# Side-chain swaps in a minibinder against a MafI family immunity protein

The target was a MafI family immunity protein from Gammaproteobacteria.

Target sequence: MSDSIDIKIANKKVSTLLNQCREVLCEDAIGEVVHYIEHSEPEIAFEGLLIELMQVDELPQNVDKISCIELGKHLNLDSESVLDDDFWAKFITFIQKPTGSS

Starting binder sequence: SNRPIVESLAPLILKQINKKGTAAQAERFKELYDELVSAVDAGASEEEKREAGDRLIAKSASVSKQAKKLAQHLVGWALN

Folding the sequences together gives this model.
Amino acid sequence: MSDSIDIKIANKKVSTLLNQCREVLCEDAIGEVVHYIEHSEPEIAFEGLLIELMQVDELPQNVDKISCIELGKHLNLDSESVLDDDFWAKFITFIQKPTGSS
Amino acid sequence: SNRPIVESLAPLILKQINKKGTAAQAERFKELYDELVSAVDAGASEEEKREAGDRLIAKSASVSKQAKKLAQHLVGWALN
């Protein structure tokens, strides 16, 4: 399995996730995530995106939680976070919350 | 060019150093970052650039695993 194929797949998946979340994110947050995707840094892009989502405490209902967890594991963020020591524990707690309607 | 991503990664590393390190470590990181960028801009030998990168990574690693990993990414982009 080649690293360049894995990076392309990861970039596409982080882009899809970002697009699903644009309505709950400010433009500066979107721009930072795009910047890291464009420079083939999907692990920074993903962790940064999820930190912003946790900060606004919102996850759009059309996000596939299983795919999101699998992407984080593919990026090794379950063992080696790049921004926050406690990222994975916080992320798992966040993503496993039931999404309720208001 | 790779300069925009290098310039984006440096503040992330400084954030780690400000959180988990000391002001002296932050100042040393800035010095080492400037040395690396200067070596790249001057067209220094591959060995000189690699040595500058190694010093930056080592200083960052003394602070945290996140700082080390971000520094490895930064140096990777700066040298390629």

All structures and outcomes here were predicted by computation, and none was measured in an experiment.

## K69R and H73Q

Swapping K69R and H73Q into the binder's helix 4 gave a design that ranked far worse than its parent, the starting sequence. K69 had formed salt bridges with target E43 and E80 and rested against V82. Arginine kept the E43 bridge and a hydrogen bond to the E80 backbone but lost the rest. Q73 still touched target E41, without histidine's hydrogen bond to it or its contact with E43. Both swaps appeared to loosen the hold on this acidic patch, and neither was kept.

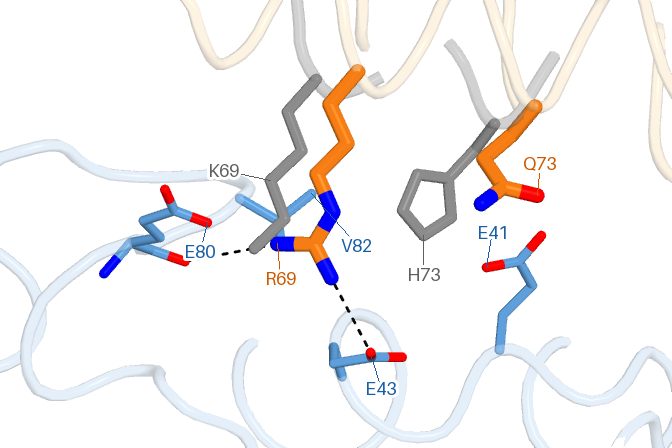
K69R and H73Q beside target E41, E43, E80 and V82, with old side chains gray, new ones orange and target residues blue. Throughout, dashed lines are the polar contacts of just the one model drawn; the text follows the consensus of the predictions, so the two can differ.

## L12W and Q66Y

L12W in helix 1, paired with Q66Y in helix 4, came out far behind in the prediction. L12 had leaned on target Y36, while Q66 had hydrogen-bonded to S81 and fitted against V82, L83 and D85 in a target loop. The new design could not be placed reliably on the target. The larger aromatic rings may have lacked room at either site.

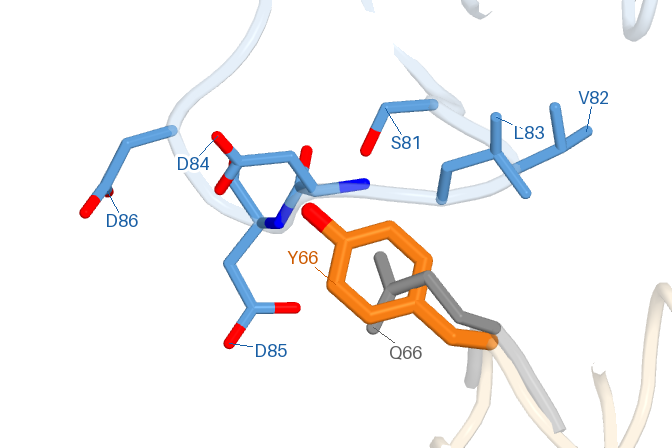
Q66Y overlaid on the parent's pose, with the target stretch from S81 to D86.

## L9A and K20H

With L9A and K20H in helix 1, the design was predicted to bind far worse. L9 had only grazed target Y36 and I44, whereas K20 had formed a salt bridge with target D85. No dependable complex emerged. Histidine, mostly uncharged at neutral pH, was probably a poor partner for aspartate, although trimming L9 could also have left a gap.

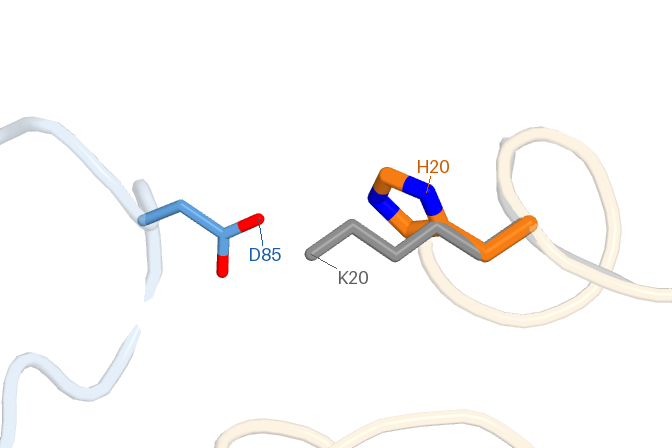
K20H near target D85, superimposed on the parent's pose.

## I5K and K69E

The next design combined I5K in helix 1 with K69E in helix 4 and ranked far lower. Its position on the target was uncertain, but the old contacts suggested possible causes. I5K put a charge where isoleucine had lain against the rings of target Y36 and H39. K69E reversed the charge facing target E43 and E80, likely turning attraction into repulsion.

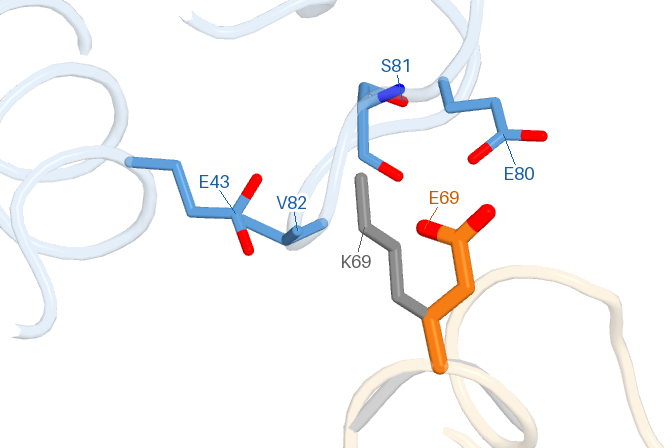
K69E laid over the parent's pose, with target E43, E80, S81 and V82.

## P4D and H73K

P4D in helix 1 and H73K in helix 4 together came out ahead in the prediction. Where H73 had hydrogen-bonded to target E41, lysine formed salt bridges with E41 and E43 and also reached I44. Binder position 4 only brushed target H35 and H39 before and after, though the binder's S1 backbone gained a hydrogen bond to H39. A full positive charge beside the glutamates seemed the likeliest benefit, but neither swap was tried alone. This design became the parent.

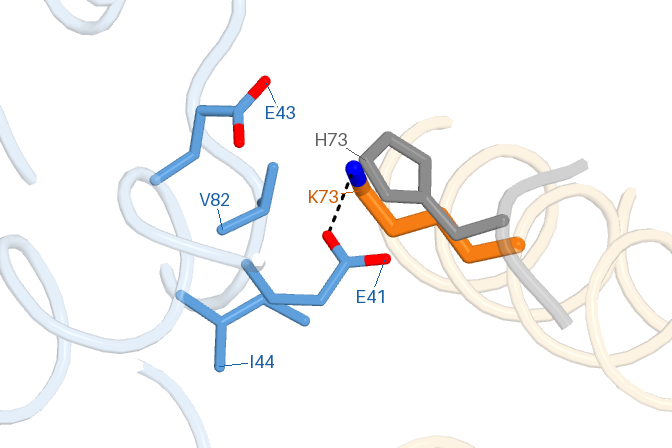
H73K among target E41, E43, I44 and V82.

## I5L and L12A

Against the new parent, the helix 1 swaps I5L and L12A were predicted to be very harmful. Both original residues had touched target Y36, and I5 had also met H39. The design had no clear binding arrangement. Alanine may have been too short to reach the tyrosine, and leucine, though as hydrophobic as isoleucine, branches differently and may have fitted less well.

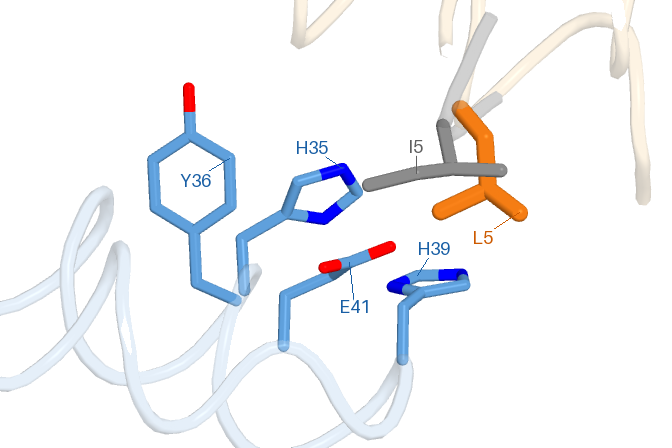
I5L with target H35, Y36, H39 and E41.

## E7G and V37I

E7G in helix 1 and V37I in helix 2 left the ranking about the same. Neither position made lasting contact with the target, before or after. Glycine often destabilizes helices, but no net cost showed in this pair. The parent was retained.

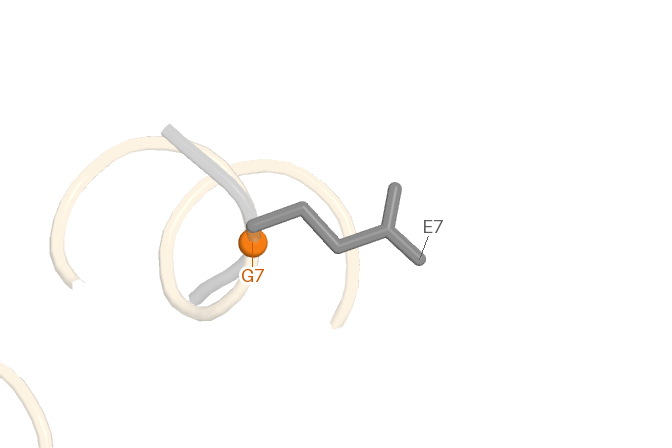
E7G, with no target residue near enough to draw.

## S8P and L9T

Introducing S8P and L9T into helix 1 made the design rank far worse. S8 had hydrogen-bonded to target H35 and Y36; proline lost those bonds and touched E32 instead. Contacts shifted elsewhere too, with binder Q66 losing its hold on target S81 and L83. Gains, including a hydrogen bond from T9 to target Y36 and a salt bridge from binder K19 to target D84, did not compensate. Proline, which lacks a backbone NH, may have distorted the helix.

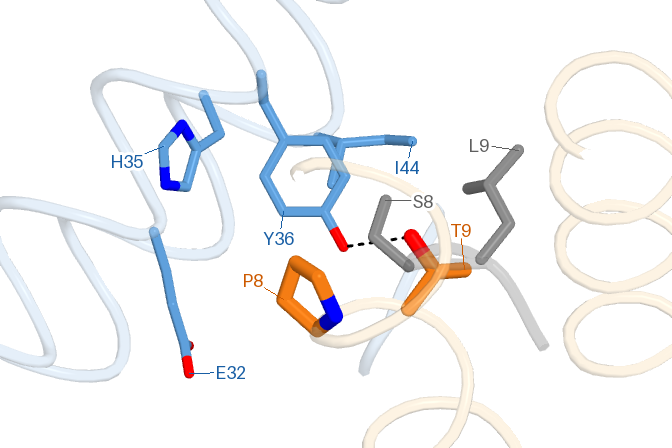
S8P and L9T next to target E32, H35, Y36 and I44.

## Q66Y and L70M

Q66Y and L70M, both in helix 4, fell far behind the parent in the prediction. Q66 had nestled against the target loop around S81, and L70 had met the hydrophobic target residues I44 and L83. No trustworthy placement was found. Q66Y had now appeared in two poor designs, which cast suspicion on it without clearing its partners.

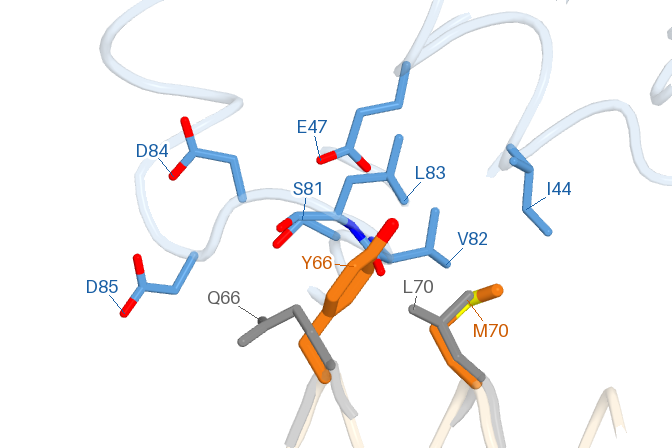
Q66Y and L70M overlaid on the parent's pose, with target I44, E47 and S81 to D85.

## I5S and Q66E

A design carrying I5S and Q66E was predicted to bind much worse, and its placement was unresolved. Serine offered little of the nonpolar surface that I5 had presented to target Y36 and H39. Glutamate kept roughly the shape of Q66 but lost its hydrogen-bond donor, and its charge may have been unwelcome beside target D85.

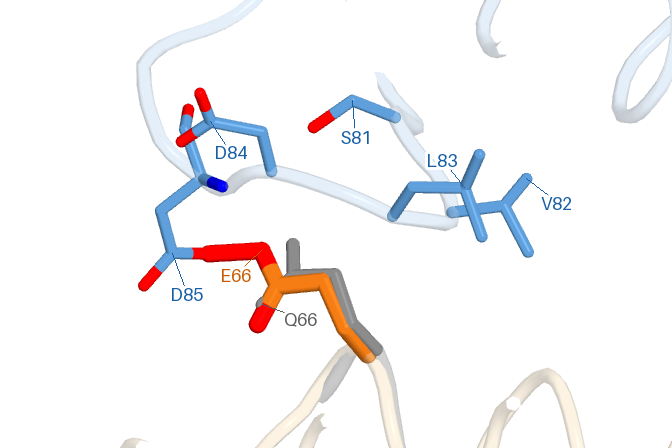
Q66E alongside target S81, V82, L83, D84 and D85.

## L12R and K73H

Combining L12R with K73H, a return to the starting residue, ranked far lower. R12 kept contact with target Y36, hydrogen-bonded to it, bridged to E32 and touched L83. H73 hydrogen-bonded to target E41 but gave up lysine's salt bridges and its contact with I44. Those losses, or the cost of partly burying arginine, may have outweighed the added contacts.

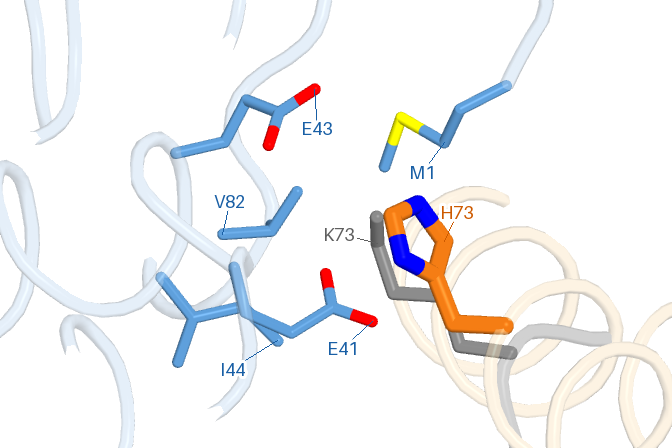
K73H with target residues including E41, E43, I44 and V82.

## I5N and K73Q

The prediction put I5N with K73Q far behind the parent. No convincing complex formed, leaving only the old contacts as a guide. Asparagine placed a polar amide where I5 had covered target Y36 and H39, and neutral glutamine could not reproduce the salt bridges from K73 to target E41 and E43. Either change could have been responsible.

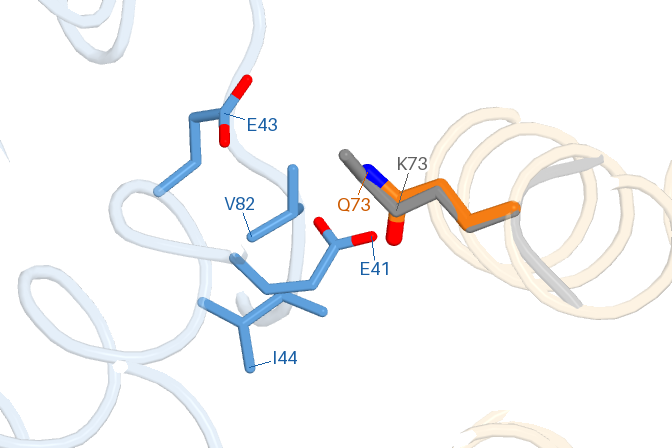
K73Q superimposed on the parent's pose, near target E41, E43, I44 and V82.

## A52R and A58E

With A52R and A58E in helix 3, the design ranked better. Neither the alanines nor their replacements held steady contact with the target, so the interface did not explain the gain. An effect on the binder's own fold or surface charge was possible. Both swaps joined P4D and H73K in the new parent.

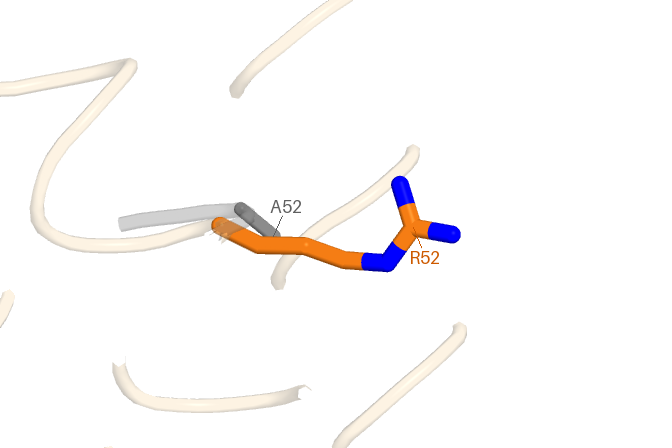
A52R, with no target residue within drawing range.

## D4N and Q16I

D4N and Q16I in helix 1 were predicted to be harmful together. Binder position 4 stayed at the fringe of target H35 and H39. Q16 had hydrogen-bonded to the backbone of target L83, which an isoleucine side chain cannot do, and I16 only skimmed V82 and L83. The lost bond was a plausible cause, though removing the D4 charge might also have mattered.

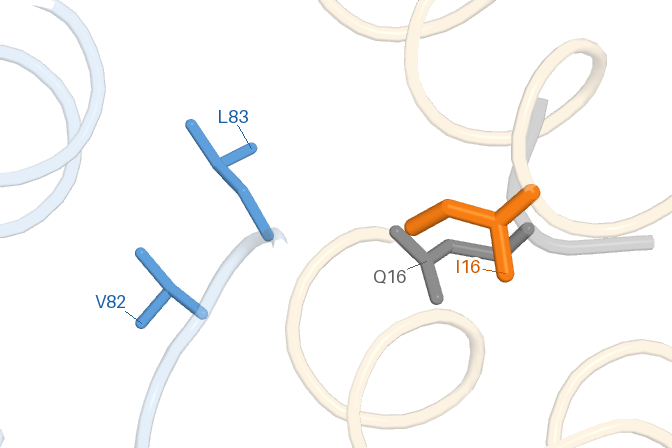
Q16I beside target V82 and L83.

## Q25D and V37I

The helix 2 pair Q25D and V37I was predicted to be harmless, ranking about level with the parent. Neither site engaged the target consistently. Binder K69 lost its salt bridge to target E43 without an evident penalty. The swaps were not carried forward.

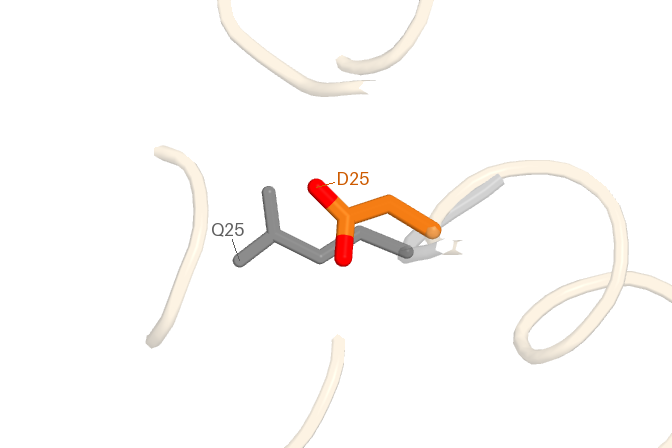
Q25D, with no target residue close enough to show.

## E7P and E48V

E7P in helix 1 with E48V in helix 3 ranked lower than the parent. Neither position had a steady target partner, yet binder S8 lost its side-chain hydrogen bond to target Y36. The neighboring proline may have disturbed helix 1, although a cost from E48V could not be excluded.

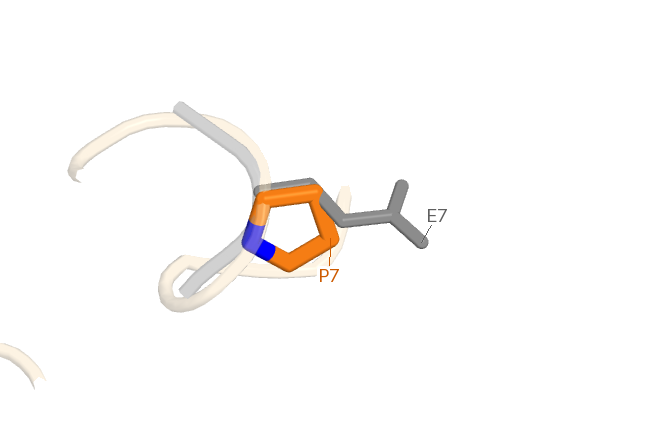
E7P, with no target residue nearby to draw.

## I5Q and Q66H

Swapping in I5Q and Q66H gave a design predicted to bind far worse. It found no well-defined position on the target. Glutamine was perhaps too polar for target Y36 and H39, and histidine's rigid ring may not have reproduced the hydrogen bonds from Q66 to the side chain and backbone of target S81.

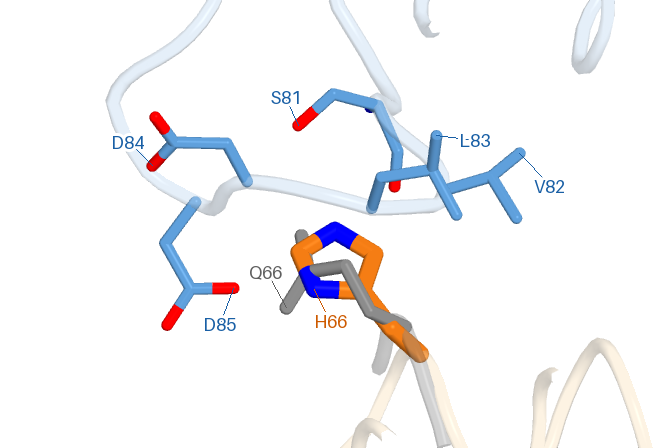
Q66H laid over the parent's pose, with target S81 to D85.

## D4Y and K73V

D4Y with K73V ranked far worse than the parent. Y4 settled against target H35, but the binder's S1 lost its hydrogen bond to target H39. V73 merely touched target E41, with no salt bridges, and binder K69 also lost its bridges to target E43 and E80. Losing charge pairing across this acidic patch probably cost more than the tyrosine contact returned.

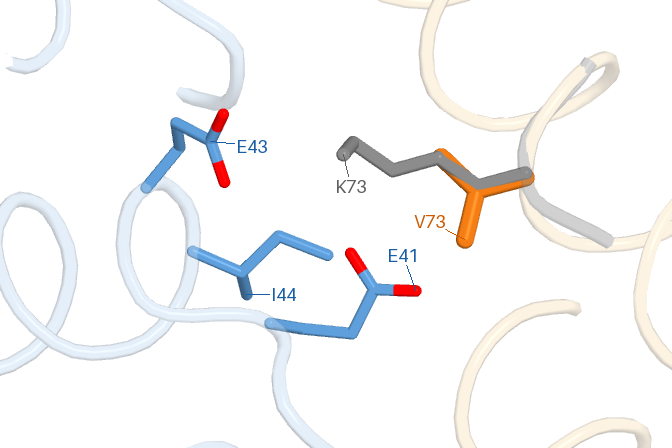
K73V facing target E41, E43 and I44.

## The resulting design

The best design overall carried P4D, A52R, A58E and H73K. It ranked better than the start, and its interface was predicted with confidence.

Final binder sequence: SNRDIVESLAPLILKQINKKGTAAQAERFKELYDELVSAVDAGASEEEKRERGDRLIEKSASVSKQAKKLAQKLVGWALN

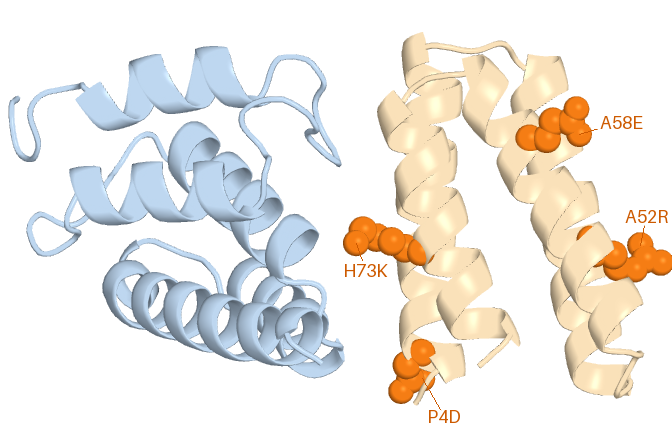
The final complex, with the target pale blue, the binder pale orange and side chains that differ from the start as orange spheres.

## What this target wants from a binder

Because swaps always came in pairs, preferences at single positions remained inferences. On helix 4, the predictions favored lysines at 69 and 73 facing target E41, E43 and E80, and glutamine at 66 against the target's S81 to D85 loop. Binder L70 supplied hydrophobic contact with target I44, and the unvaried W77 met target H39 and E41.

On helix 1, they favored aliphatic I5 and L12 against target Y36, and a small hydrogen-bonding serine at 8 beside target H35 and Y36. Farther along, they favored Q16 as a donor to the target's L83 backbone and a positive K20 opposite target D85.

Designs fared poorly when they replaced I5, L12 or Q66, removed positive charge at 20, 69 or 73, or put proline at 7 or 8. Even conservative swaps such as I5L and K69R appeared in much lower-ranked designs. The predictions were most tolerant away from the interface, at binder positions 25, 37, 52 and 58.